The target is a GyrI-like domain-containing protein from Edaphocola.

Target sequence: MEPQVVMLEPIRIGGYSTQTSYLVNTLAQLWGRFMPQRKQIQLPADDNLYSVAVYPEDFFEGMQPGKLFERRAAVCMNEATVLLPDMEEWIIPGGLYAVFRHVGAHTDMRTIDYIFREWLPQNGFYALDARPHFEILGAKYKQGDPASEEDIYIPVRKK

Starting nanobody, numbered sequentially along the chain: QVQLVESGGRLVQTGGSLRLSCAASGDTSSVIFMGWFRQAPGKEREFVAAIRGSDDSTYYADSVAGRFTISRDNAKNTVALQMNSLKPEDTAIYYCAALGPQRGPGDHNYWGQGTQVTVSS

The two are predicted to dock like this:
């Protein structure tokens, strides 16, 4: 499984966020809040959903299961997009990303395991960068379906 | 999918010792931590101990640190909790957990059915 490494422009996104950890998983509550309300967002820039993970700087150094990190459920924005009053806006920074196509249910972790246990340690050219990680859930995304497709974006830098 | 089966829970006296075991089956390749949680009657489930799959680093709740030890056997896909110097407040149903990466909608954690530990005076 080889990624495409692409240079991205910054992406404006808007939605809801939560603090989570491996011990206290709040993702279901985040998405349960976001999905009904997203229908009220006016004129999103595309039809995709954005699932973002924002880690504190030292998160991967001595990773503890109770250490908090941020997750975001969002849509892409442009100048015409109108969010709900309680939603936040963010910028996904531009730069190099390794893009992996995941085929499987969202609970199928084999692609994520490959990225972190095999590709990142062995590729020789790219290192993990401190920018957010994200997934784009497009038209082929089907929650709970083994035929579901999504793109996983891993921030990288040249070694 | 991951299935978890706990064993070893029983009645023990204060100051005693007990070893719990958890057998994991299915695809565990993406599990980041294996761990133990417990739930006493009328209380919320609480964290007890975890072991990280990548390097066997261990983590403990303050209430059990120094008394409990988590370990794993990758060849048998099992995780154990050695519980020493048991106190009545350790009485609970103990649940094995497999904690995965946090991504997208839904719960990525797997839980066993639980095993009862009772510590008598």

All structures and outcomes here are computed predictions, and no binding was measured.

## Step 1: Ile32Leu

Would Ile32Leu in CDR1 make the binder better?

Result: Probably not; predicted binding looks unchanged. Both side chains rest against target Tyr22, which seems to accept either hydrophobic shape. The starting design remains the current lead.

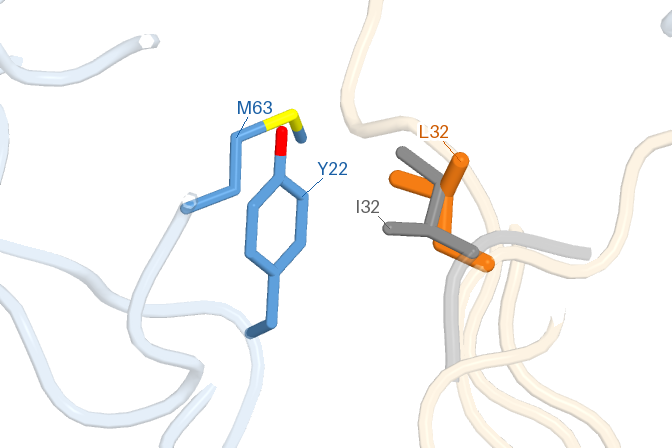
Ile32Leu near target Tyr22 and Met63, with the old side chain gray, the new one orange and target residues blue. Here and below, any dashes link polar atoms that lie close in one sampled model; only those that persist from model to model count as bonds in the text.

## Step 2: Gly104His and Asp107Leu

Do Gly104His and Asp107Leu in CDR3 leave binding unchanged?

Result: No, predicted binding goes down, and both are dropped. Gly104 lies loosely among target residues including Trp31, Ser51 and Glu135, while Asp107 grazes target Asn25. The variant cannot be placed reliably, so its contacts explain nothing and neither replacement can be singled out.

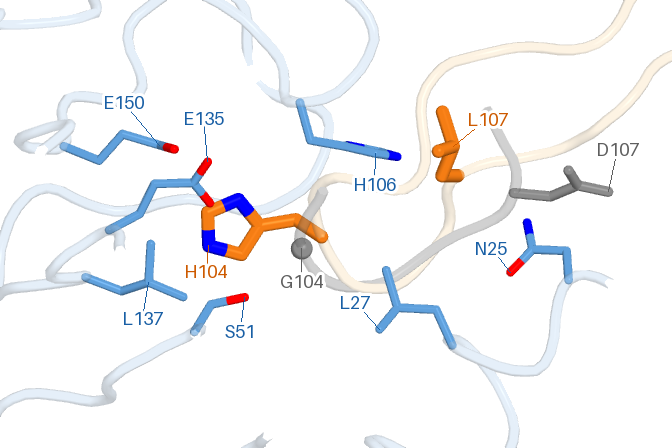
Gly104His and Asp107Leu, with target Asn25, Ser51 and Glu135.

## Step 3: Arg103Lys

Would Arg103Lys in CDR3 be considered an affinity-maturing change?

Result: No, modelled affinity stays flat, so arginine stays. Lysine preserves the packing against target Met109, Ile112 and Glu135, and the salt bridge to Glu150, but gives up the bridge to Glu135. One charge pair on a long side chain may suffice.

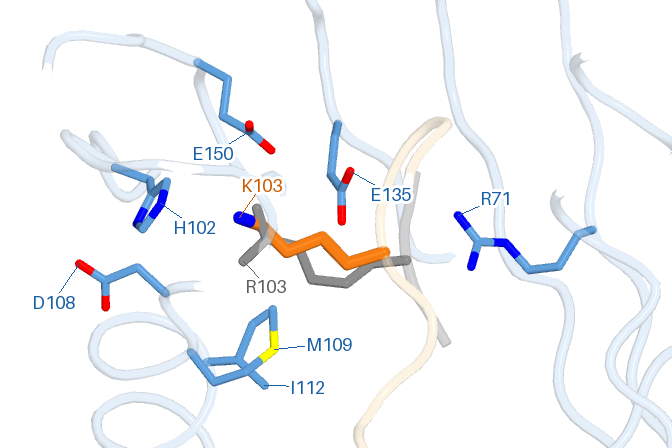
Arg103Lys, with target Met109, Ile112, Glu135 and Glu150.

## Step 4: Ser30Asn and Asn109Val

Is the binder worse than the current lead after Ser30Asn in CDR1 and Asn109Val in CDR3?

Result: Yes, it is predicted to bind worse, and neither is kept. Position 30 moves from target Met109 to Asp113, and the new valine settles against target Tyr22, which asparagine only brushed. The binder shifts, costing Ile32 its contact with Tyr22 and Gln102 its hydrogen bond to target Thr20. New contacts elsewhere apparently fail to compensate, and either replacement could be responsible.

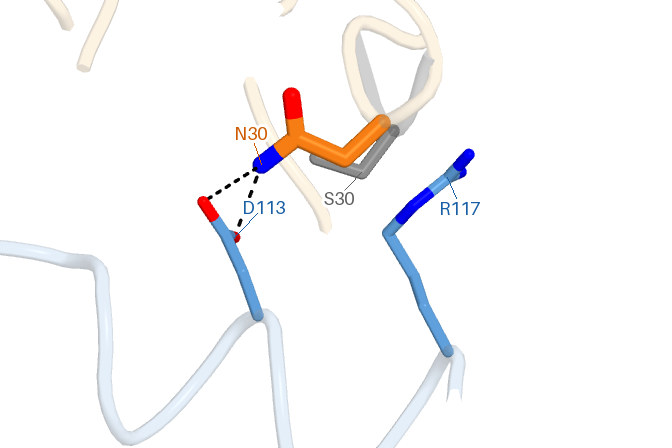
Ser30Asn near target Asp113 and Arg117, with the old binder laid onto the new pose.

## Step 5: Pro101Phe

Up, down or flat: how does Pro101Phe in CDR3 affect binding?

Result: Up, by a large predicted margin, making this the current lead. Proline touches target Met109, whereas phenylalanine also reaches Ile112. The larger ring probably covers more of this hydrophobic helical surface, and removing proline may also let the loop adjust.

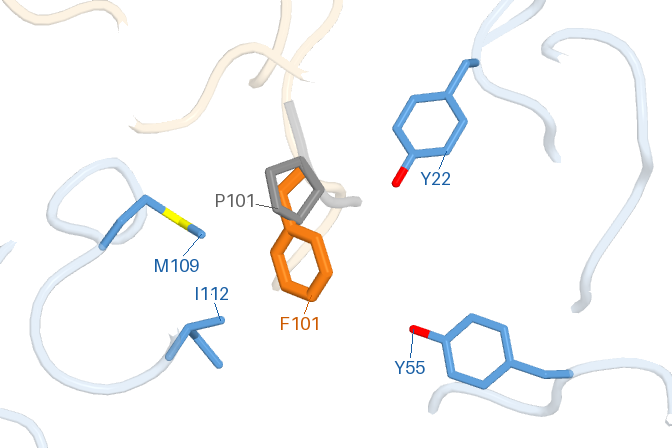
Pro101Phe, with target Met109 and Ile112.

## Step 6: Ser29Tyr and Pro105Arg

Would Ser29Tyr in CDR1 and Pro105Arg in CDR3 make the binder better?

Result: Probably, yes; predicted binding improves, and both enter the current lead. Where serine skims target Met109, tyrosine packs against Met109 and Arg110 and makes a backbone hydrogen bond to Arg117. Arg105 retains proline's contacts with target Trp31 and Leu137, loses Tyr141, adds Met35 and hydrogen-bonds to Gln143. Its long stem and polar tip suit this mixed surface. Binder Phe101 also reaches target Phe116. The credit cannot be divided between the two replacements.

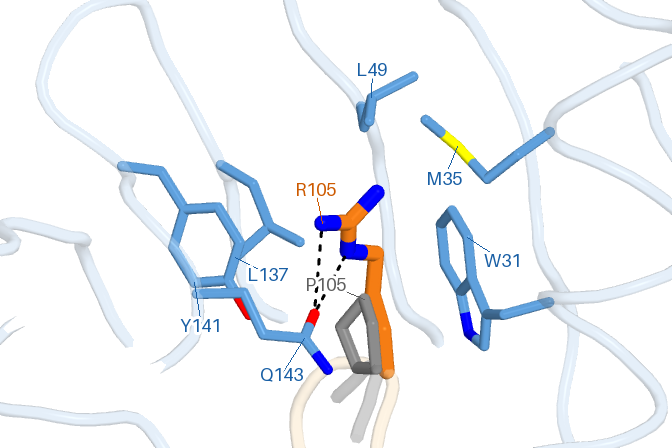
Pro105Arg, with target Trp31, Met35, Leu137 and Gln143.

## Step 7: Gly104Leu

Does Gly104Leu in CDR3 leave binding unchanged?

Result: No, predicted binding falls sharply, so glycine stays. In the current lead, its backbone hydrogen-bonds to target Trp31, Ser51 and Glu135. Leucine adds packing against target His106, Glu135 and Leu137, but only the Ser51 bond survives. A bulky side chain probably keeps the backbone from sitting close, which would also fit the histidine variant in step 2.

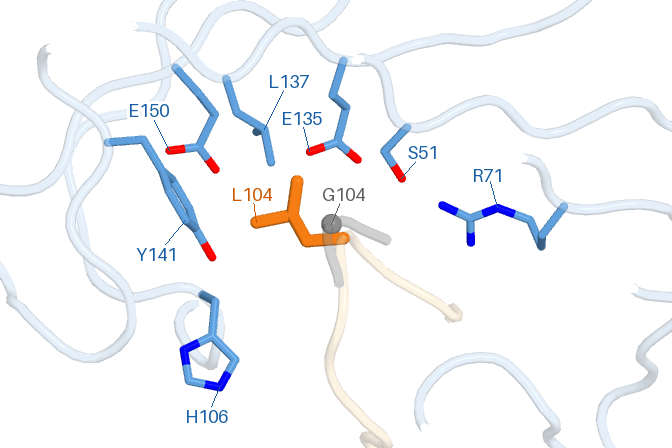
Gly104Leu, with target Ser51, His106, Glu135 and Leu137.

## Step 8: Tyr110Gln

Would Tyr110Gln in CDR3 be considered an affinity-maturing change?

Result: No, it erodes predicted affinity and is discarded. Tyrosine only grazes target Thr107, and glutamine finds no lasting partner. Binder Tyr29 also slips off target Arg110, but these small changes do not clearly explain the decline.

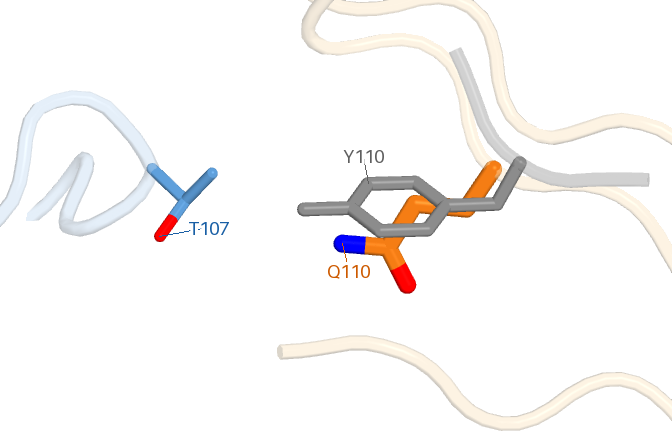
Tyr110Gln beside target Thr107.

## Step 9: Phe101Val

Is the binder worse than the current lead after Phe101Val in CDR3?

Result: Yes, it is expected to bind worse, so phenylalanine stays. Valine touches target Met109 and Ile112 but loses the ring's contact with Phe116. Since proline also does worse here, this patch seems to reward a large hydrophobic side chain.

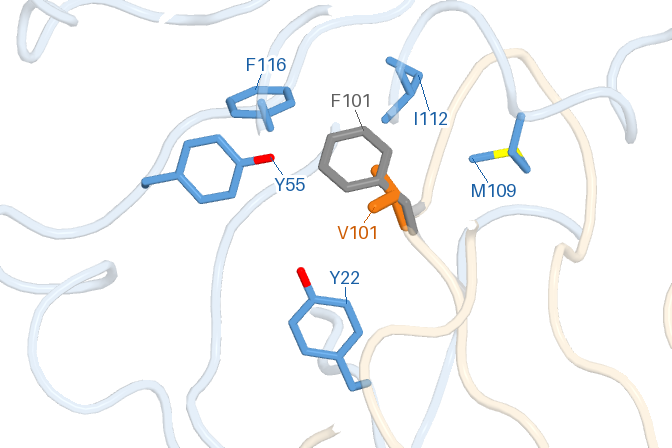
Phe101Val, with target Met109, Ile112 and Phe116.

## Step 10: Arg103Thr

Up, down or flat: how does Arg103Thr in CDR3 affect binding?

Result: Down in the prediction, and arginine is retained. Threonine keeps the hydrogen bond to the backbone of target His106 and the contact with Ile112. It loses Met109 and the salt bridges to Glu135 and Glu150. Given that lysine is tolerated, length and positive charge probably matter here.

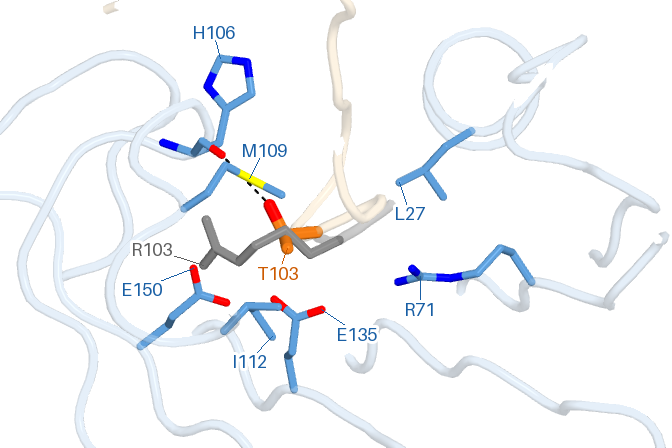
Arg103Thr, with target His106, Ile112, Glu135 and Glu150.

## Step 11: Tyr59Trp

Would Tyr59Trp in CDR2 make the binder better?

Result: Probably not; modelled binding looks about the same, and tyrosine stays. Both rings lie against target Gln64 and Pro65. Tryptophan lacks tyrosine's hydrogen bond to the backbone of target Met63, suggesting that the ring's packing matters more than that bond.

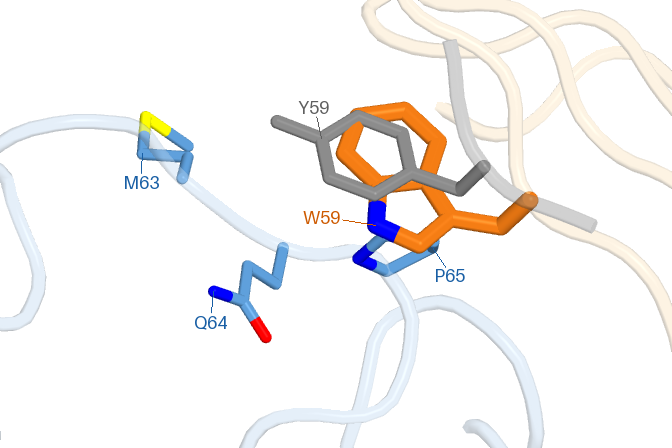
Tyr59Trp, with target Met63, Gln64 and Pro65.

## Step 12: Tyr29Phe and Phe33Leu

Do Tyr29Phe and Phe33Leu in CDR1 leave binding unchanged?

Result: No, predicted binding drops steeply, and neither is kept. Phe29 loses tyrosine's contacts with target Met109, Arg110 and Arg117, and merely brushes Asp113. Leu33 holds target Pro65 but loses phenylalanine's contacts with Tyr22 and Met63. Binder Ile32 also leaves Tyr22. CDR1 seems to loosen at both sites, though each replacement's share is unknown.

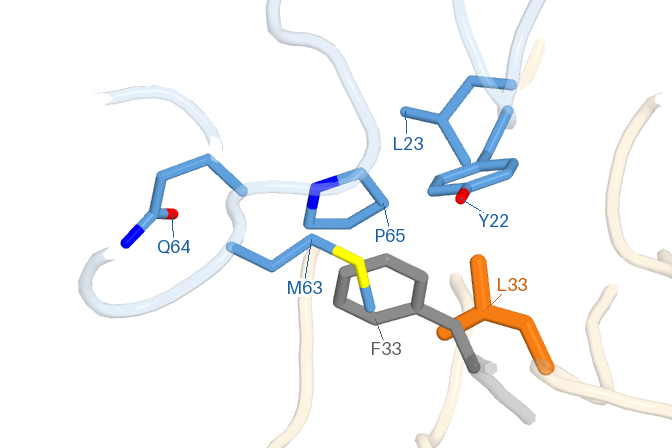
Phe33Leu, with target Tyr22, Met63 and Pro65.

## Step 13: Arg52Ala and Leu99Tyr

Would Arg52Ala in CDR2 with Leu99Tyr in CDR3 be considered an affinity-maturing change?

Result: No, predicted affinity erodes badly, and both are discarded. Alanine cannot make arginine's hydrogen bond to the backbone of target Met63. Tyr99 presses against target Tyr22 and Leu23, which leucine only skims. The lost bond, crowding by the new ring, or both could be the cause.

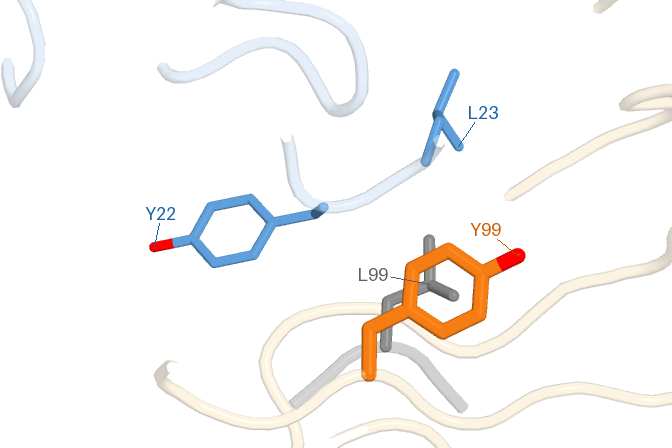
Leu99Tyr, with target Tyr22 and Leu23.

## Step 14: Gly100His

Is the binder worse than the current lead after Gly100His in CDR3?

Result: No, it is predicted to bind better and becomes the current lead. Glycine scarcely meets target Tyr22, while histidine lays its ring against target Met109. Binder Tyr29 trades target Arg110 for packing against Arg117, and binder Ser30 and Arg52 gain hydrogen bonds to target Asp113 and the Gly62 backbone, respectively. The ring may fill spare room and help seat the neighboring loops.

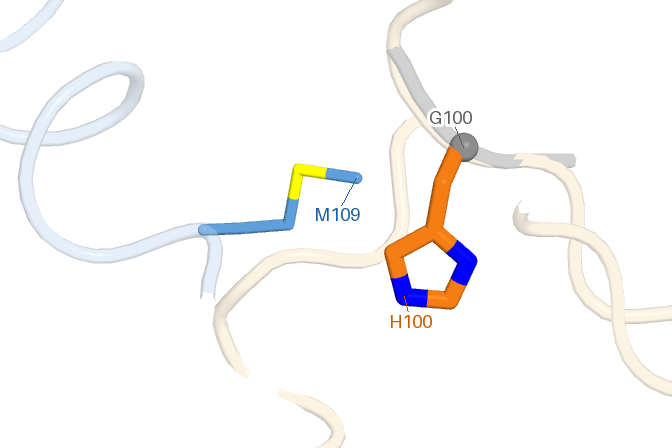
Gly100His beside target Met109.

## Step 15: Phe33Ala

Up, down or flat: how does Phe33Ala in CDR1 affect binding?

Result: Far down in the prediction, so phenylalanine stays. Its ring spans target Tyr22 and Pro65, whereas alanine holds neither. Binder Tyr29 also loses target Asp113 and Arg117. The ring probably anchors CDR1, consistent with the leucine variant in step 12.

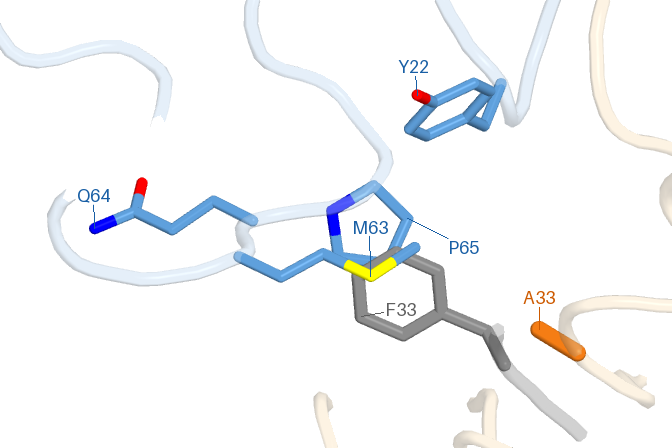
Phe33Ala, with target Tyr22 and Pro65.

## The final design

The best design overall comes from step 14 and carries Ser29Tyr, Gly100His, Pro101Phe and Pro105Arg. It is predicted to bind far better than the start, with a confidently modelled interface.

Final sequence: QVQLVESGGRLVQTGGSLRLSCAASGDTYSVIFMGWFRQAPGKEREFVAAIRGSDDSTYYADSVAGRFTISRDNAKNTVALQMNSLKPEDTAIYYCAALHFQRGRGDHNYWGQGTQVTVSS

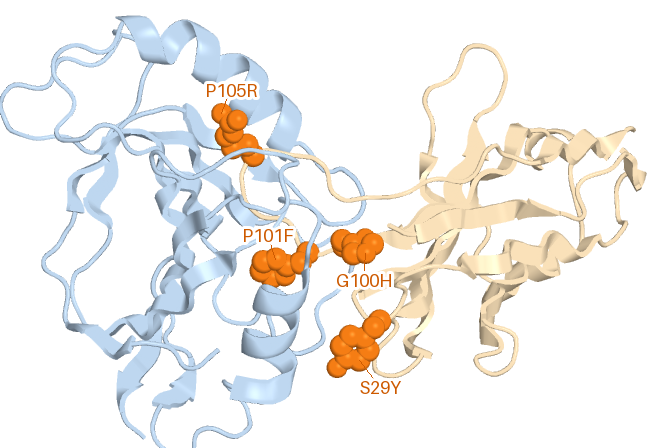
The final complex, with the target pale blue, the binder pale orange and side chains that differ from the start as orange spheres.

The predictions favor a CDR3 that covers the target's hydrophobic helical patch, with histidine at 100 against Met109 and a large aromatic at 101 against Ile112 and Phe116. They favor a long, positive side chain at binder position 103, reaching target Glu150, and glycine at 104, whose backbone bonds to target Trp31, Ser51 and Glu135. Binder Tyr29 and Arg105 are favored as a pair.

Across the interface, the predictions favor phenylalanine at binder position 33 against target Tyr22 and Pro65, while 32 accepts isoleucine or leucine and 59 accepts tyrosine or tryptophan. Binder Gln102, hydrogen-bonded to target Thr20, Ser21 and Arg71, and framework Phe37 and Phe47, against target Leu23, also carry the interface but remain untested.

The predictions argue against bulk at binder position 104, smaller side chains at 33 or 101, a short neutral residue at 103, and glutamine in place of Tyr110.